Side-chain changes in a nanobody against a HicB family antitoxin

The target was a bacterial HicB family antitoxin from a type II toxin-antitoxin system: MNAALYPARIWREGGVYYVQFLDLENGFTFGNTLLEAQDMAADVLSALLASCIEHGAPIPEPSSRKGKDIYLIAPDAKVQAALLLRTARASRSQGEVAEAMGTTWQAYQKIEQPDANTTLSKLQKAAKVLGKRLVIELR

The starting binder was a 117-residue nanobody: QVQLQESGGGLVQPGGSLRLSCAASGSILHFHQDGWYRQAPGKQREPVAISPIDGRITYAEPVKGRFTISRDNAQNKVYLQMNSLKPEDTAVYYCWLPTDGLTHKSWGQGTQVTVSS

A model of the two together, with the target as the first chain:
């Protein structure tokens, strides 16, 4: 998983913009405008991904479906960071990564929490230890 | 697992009021995008009100100014205050909590609201 951007169908019906994520059955919401629907989509996506992280649940990979009513939605940046770190760590333990970073396992565990407000410096260091390069994108 | 139970529906005259209650039980890690949805006979389920954690409450246009969503976190309850009810508000009302990515629960039975003379 390289970016944690999830496709959602957003369509207008009866004056309401409905949202349904293609990969998350419980990922549906609405807005009264397209912009509001996109904001609500990001909010519900963030909530569902955070729940998966906290429960240790399998996280579905985003599908690559495209269309004019398909929007790519990013979760909140803190949730995205936690998800990408967990994915990059794969089968390694948090303790192994913490040791490679020169920190405690509790400090590293905190970085993988979906509500963590981790500094860019820490994210870069964690990415390097995981054999990755941190790339920041504004869309 | 989170379990939801809707209550407070009934028969009411146009212009009347009802207060719906949704009791949540079980382990709740995040209370996010609590909401109410409704389904009239032969219609698709539609949104009514959603309360995100970090945003303003979003109401569907037909209910703005008439309905108010609220929450009591101490009792794990969500409420929908419905005022100035109209016949087109007649539906089964369901509460919703997107709190468990592992469980794809079907909607519950809901609570019936009937607005009729």
């Amino acid at each position: 998983m390289n970016a944690a951007l999830y496709p959602a169908r957003i369509w207008r019906e009866g004056g309401v913009y409905y949202v349904q994520f293609l990969d998350l059955e419980n990922g549906f919401t609405f807005g009264n405008t397209l912009l509001e629907a996109q904001d609500m989509a990001a909010d519900v996506l963030s909530a569902l991904l955070a729940s998966c992280i906290e429960h240790g649940a399998p996280i579905p990979e985003p599908s690559s479906r495209k269309g004019k009513d398909i929007y790519l939605i990013a979760p909140d940046a803190k949730v995205q960071a936690a998800l990408l770190l967990r994915t990059a760590r794969a089968s390694r333990s948090q303790g192994e990564v913490a040791e490679a970073m020169g920190t405690t396992w509790q400090a590293y565990q905190k970085i993988e929490q979906p509500d963590a407000n981790t500094t860019l410096s820490k994210l870069q260091k964690a990415a390097k230890v995981l054999g990755k390069r941190l790339v920041i994108e504004l869309r | 697992q989170v379990q939801l139970q809707e209550s407070g529906g009934g028969l009411v005259q146009p212009g009347g009021s009802l207060r719906l209650s949704c009791a949540a039980s079980g382990s709740i890690l995040h209370f996010h995008q609590d909401g109410w949805y409704r389904q009239a006979p032969g219609k698709q389920r539609e949104p009514v009100a959603i309360s995100p954690i970090d945003g303003r409450i979003t109401y569907a246009e037909p209910v703005k100014g008439r309905f108010t969503i609220s929450r009591d976190n101490a009792q794990n309850k969500v409420y929908l205050q419905m005022n100035s009810l109209k016949p087109e508000d007649t539906a089964v009302y369901y509460c919703w909590l997107p709190t468990d990515g592992l469980t794809h629960k079907s909607w519950g039975q809901g609570t019936q609201v009937t607005v009729s003379s």

The site combined target strand residues F28, T29 and F30, a helical face running from E36 through M40 and D43 to H55, and the loop around N26. At the start, the binder's CDR1 lay along the helix, CDR2 covered target F30 and M40, and binder Y37, W96 and W107 gathered around target F28. Numbering is sequential along each chain and follows no antibody scheme. All structures and binding effects here were computed, and none was measured in a laboratory.

1. On this prediction, R56K would make binding far stronger, and it became the incumbent. Neither arginine nor lysine at this CDR2 position held a steady contact with the target. Nearby, binder I53 came to rest against target D43, the backbone of binder D54 hydrogen-bonded to the same aspartate, and binder T58 packed against target E36. The benefit was probably indirect, through a better-seated loop.

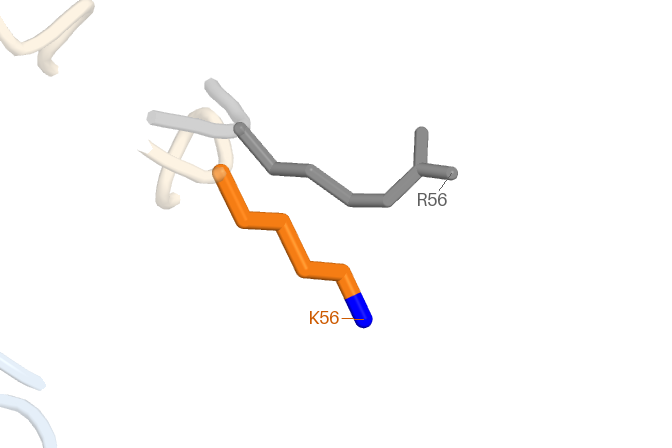
R56K, with the old side chain in gray and the new in orange; target residues, blue in close-ups, are too distant to be drawn here. Dashes in these pictures mark polar contacts in a single prediction; only those that persist from model to model count as bonds in the text.

2. Once P52M, D54R and T103P were made, the modelled interaction was badly undermined. In CDR2, M52 additionally reached target V44, while R54 exchanged the backbone bond to target D43 for salt bridges with D43 and D76. In CDR3, P103 met target E25. However, binder Q33 lost its hydrogen bonds to target T29 and M40, which may have outweighed the new charge pairs.

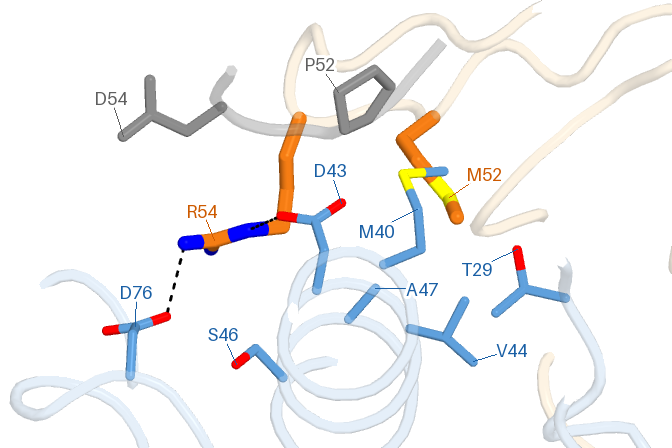
P52M and D54R, with target M40, D43, V44 and D76.

3. H30G, T99L and T103P appeared to impair predicted binding severely. Glycine removed the CDR1 histidine's hydrogen bond and packing with target E54. In CDR3, L99 gained a backbone bond to target S51, and P103 only grazed target E25. Losing the histidine was a plausible cause, though it was not tested alone.

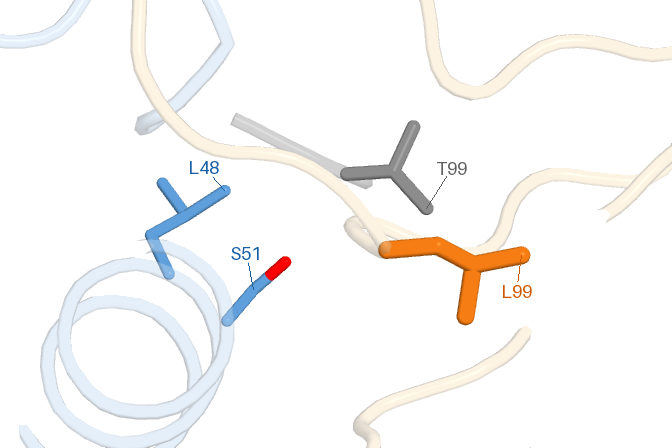
T99L, with target L48 and S51.

4. I53Y, D54K and H104R were predicted to make binding much weaker. Both CDR2 positions lost their backbone bonds to target D43, and the tyrosine failed to reproduce isoleucine's packing on target D43 and A47. Binder position 104 stayed peripheral. The pose shifted, suggesting that the hold on target D43 had helped to position the nanobody.

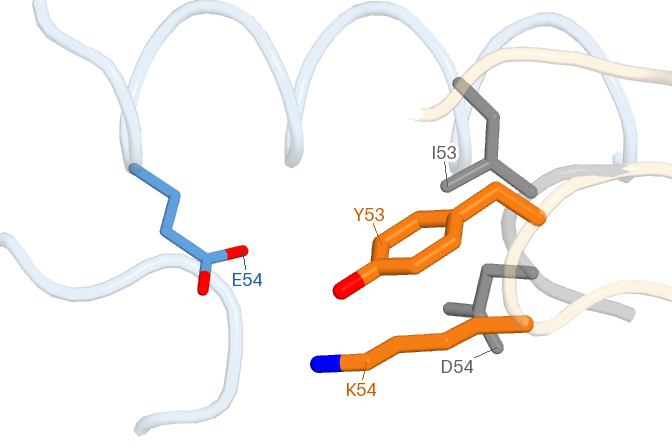
I53Y and D54K near target E54, with the old binder laid onto the new pose.

5. With P98S alone, the computed interaction was greatly weakened. This CDR3 proline had rested on target V44, and the serine variant could not be placed with confidence. Proline may have supplied both a small nonpolar contact and useful loop rigidity.

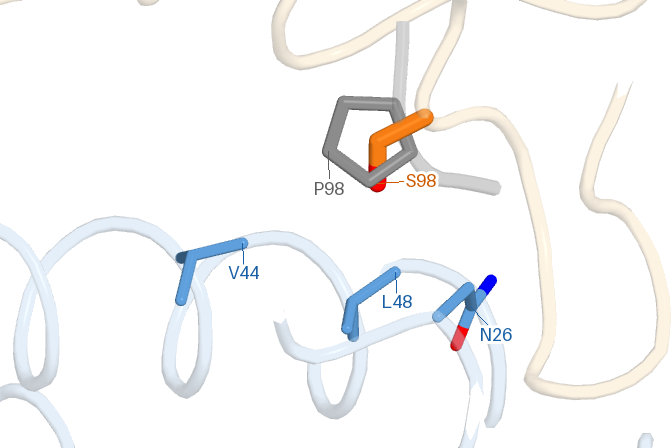
P98S, with target N26, V44 and L48.

6. D54E, L102F and S106N appeared to impair modelled binding sharply. In CDR3, F102 found target P58 and P60, a reasonable home for an aromatic ring. But binder position 54 lost its backbone bond to target D43, and position 106 lost its hydrogen bond to target N26. The new packing apparently did not compensate.

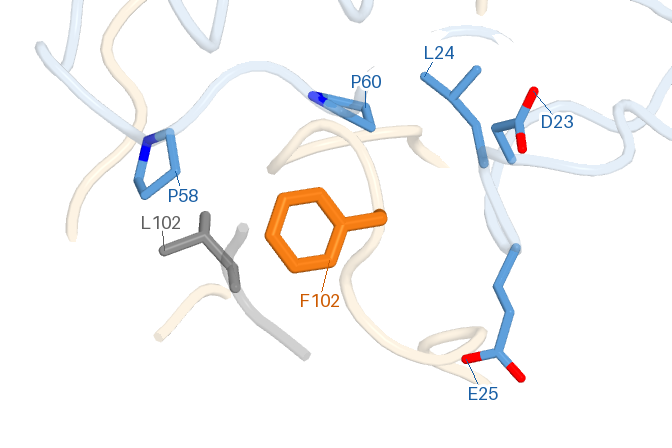
L102F near target P58 and P60, with the old binder laid onto the new pose.

7. On this prediction, S27V, T58S and G101Y would make binding weaker. In CDR2, S58 kept the hydrogen bond to target E36 but, lacking threonine's methyl group, no longer packed against target F30 and E36. Binder V27 made no lasting contact and Y101 only brushed target N26, so position 58 offered the likeliest explanation.

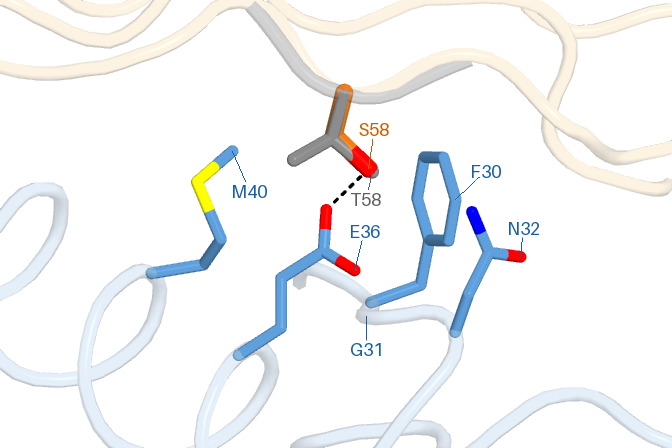
T58S, with target F30, E36 and M40.

8. Once Y59N, T99L and G101R were made, the predicted interaction was much poorer. Binder N59 kept the backbone bond to target N32, while L99 and R101 merely skimmed the target helix. Elsewhere, binder P52 and I53 lost contacts with target D43, and binder F31 left target A50. The damage may therefore have been indirect.

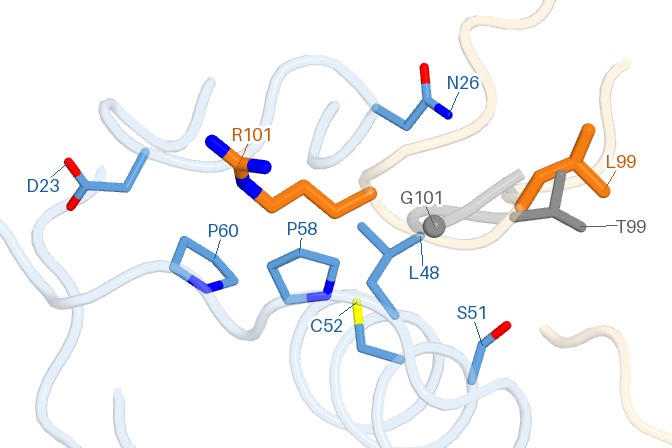
T99L and G101R, with target N26, L48, S51 and C52.

9. H32I, T58V and D100F appeared to improve predicted binding, and all three joined R56K in the incumbent. In CDR3, D100 had touched target C52, whereas F100 spread over target S51, H55 and A57 and made a backbone bond to S51. Binder V58 gave up the hydrogen bond to target E36 but added target M40 to its packing, as suits a nonpolar side chain. Position 32 in CDR1 remained marginal. Better hydrophobic coverage was a likely reason, although no change was isolated.

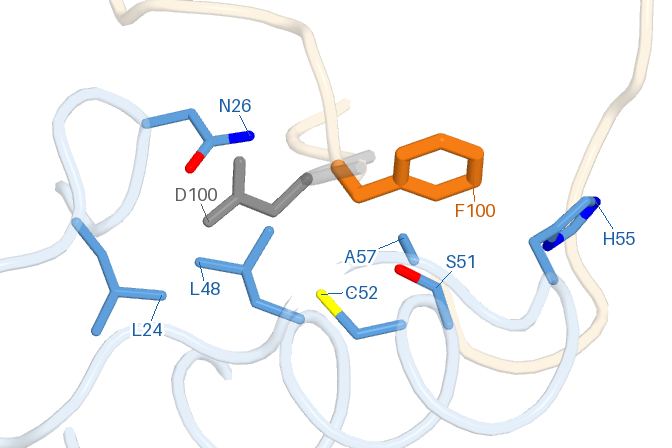
D100F, with target S51, C52, H55 and A57.

10. W96F, P98F and T103Q were predicted to make binding far weaker than the new incumbent's. In CDR3, the smaller F96 lost tryptophan's contact with target N26, F98 lay on target F28 instead of N26 and V44, and Q103 hardly engaged. CDR1 also suffered, with H30 losing its bond to target E54 and F31 leaving target A50 and P114.

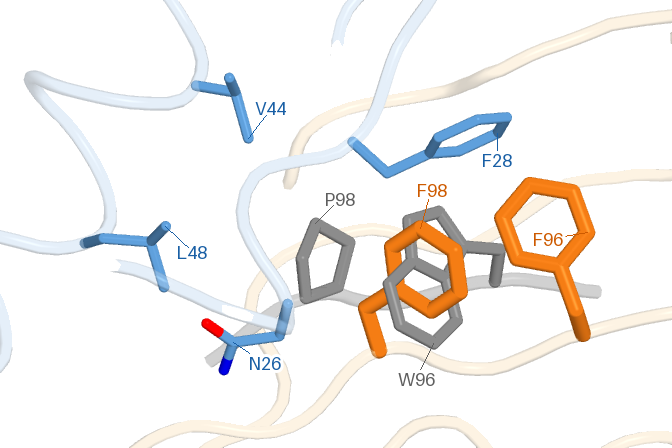
W96F and P98F, with target N26, F28, V44 and L48.

11. Once I57T, T99L and K105L were made, the modelled interaction was strengthened, and all three were carried forward. Their own contacts explained little: binder T57 had no steady partner, L99 kept threonine's backbone bond to target N26, and L105 only just reached that residue. Around them, binder W96 moved from target N26 to F28, while the backbones of binder F100 and G101 bonded to target N26 and E25 respectively. CDR3 seemed to have settled better against the target loop. T99L had also been in two losing sets, so its own contribution remained uncertain.

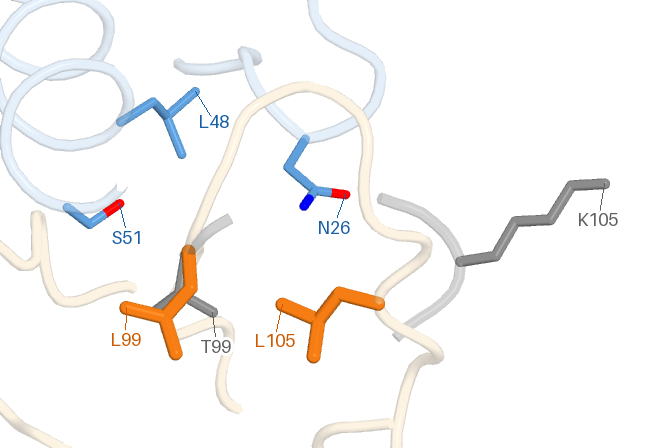
T99L and K105L, with target N26, L48 and S51.

12. F31V, Q33A and D54S appeared to impair computed binding heavily, and the pose moved. In CDR1, F31 had covered target A47, A50, E54, P114 and D115, and Q33 had hydrogen-bonded to target T29, D43 and the M40 backbone. Neither shorter replacement held any contact, presumably for want of a broad ring or an amide. Binder S54 also lost the backbone bond to target D43.

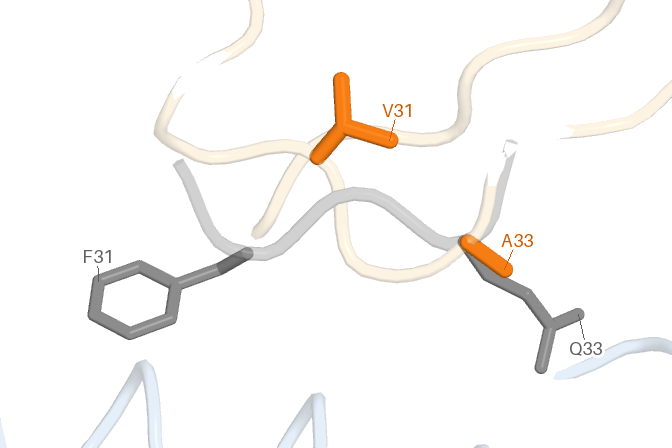
F31V and Q33A, with the old binder laid onto the new pose and no target residue close enough to be drawn.

13. P98S, now tried on this incumbent, was again predicted to make binding far weaker. The serine hydrogen-bonded to the backbone of target N26, but the pose shifted, pulling binder H30 off target E54 and binder F31 off target A47. Since the proline had touched the target only lightly here, its value probably lay in shaping CDR3.

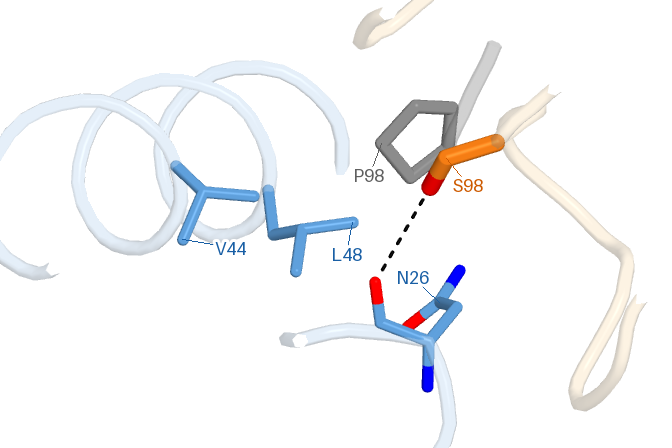
P98S, with target N26, V44 and L48.

14. Once W96K was made, the predicted interaction was severely undermined. Tryptophan had packed against target F28, whereas lysine found no steady partner, and CDR1 again lost contacts with target E54 and A47. A flexible, charged chain was apparently a poor substitute for a flat ring beside this aromatic patch.

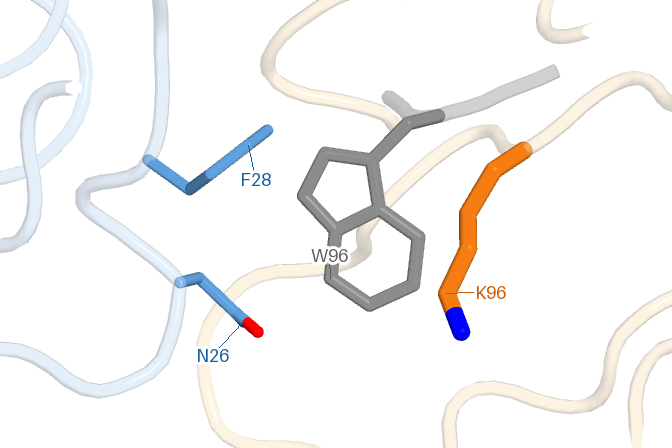
W96K, with target N26 and F28.

15. V58L, W96P and G101D appeared to impair modelled binding greatly. Binder L58 kept valine's partners, but P96 lost target F28 and D101 lost the backbone pairing with target E25. The pose shifted and CDR1 loosened, so the two CDR3 changes were the more likely culprits.

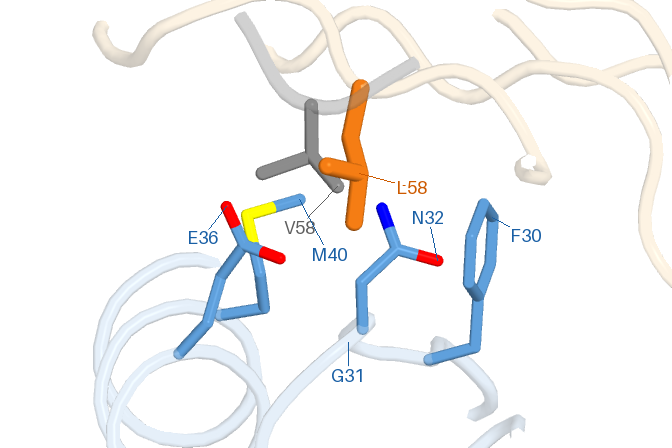
V58L, with target F30, E36 and M40.

16. On this prediction, V58I, W96Y and L99F would make binding far weaker. Local contacts did little to explain it: binder I58 kept the same packing, Y96 stayed on target F28 and added a bond to the N26 backbone, and F99 retained its backbone bond. Elsewhere, binder H30 lost packing on target E54, F31 left target D115, and F100 lost its bond to target N26, hinting at a poorer overall fit.

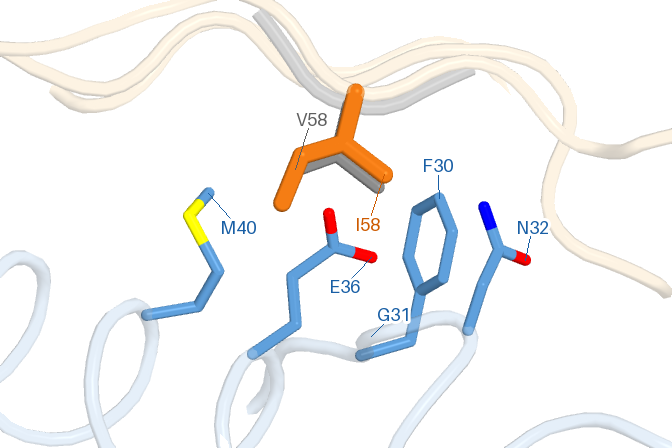
V58I, with target F30, E36 and M40.

The best design was the incumbent from trial 11, predicted to bind far better than the start. It carried H32I, R56K, I57T, T58V, T99L, D100F and K105L: QVQLQESGGGLVQPGGSLRLSCAASGSILHFIQDGWYRQAPGKQREPVAISPIDGKTVYAEPVKGRFTISRDNAQNKVYLQMNSLKPEDTAVYYCWLPLFGLTHLSWGQGTQVTVSS

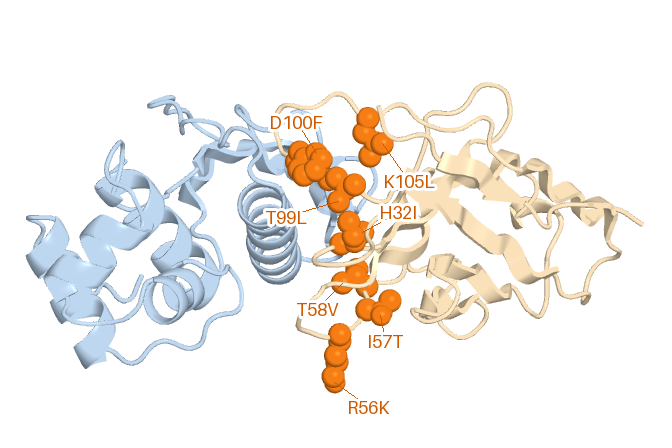
The final complex, with the target in pale blue, the binder in pale orange and the side chains that differ from the start as orange spheres.

Along the target helix, the predictions favored binder H30 against target E54, an aromatic F31 over target A47 and A50, and the Q33 amide linking target T29, M40 and D43. In CDR2, they favored lysine over arginine at 56, the backbones of I53 and D54 bonded to target D43, and a compact nonpolar residue at 58 over target F30 and M40. In CDR3, they favored tryptophan at 96, joining framework Y37 and W107 on target F28, along with proline at 98, phenylalanine at 100 and a backbone able to follow target E25 and N26.

The clearest changes to avoid were P98S and W96K, each predicted to be harmful alone. Every set that trimmed binder H30, F31 or Q33, or replaced binder D54 or W96, also fared much worse. New salt bridges or aromatic contacts did not rescue predicted binding when these established contacts were disturbed.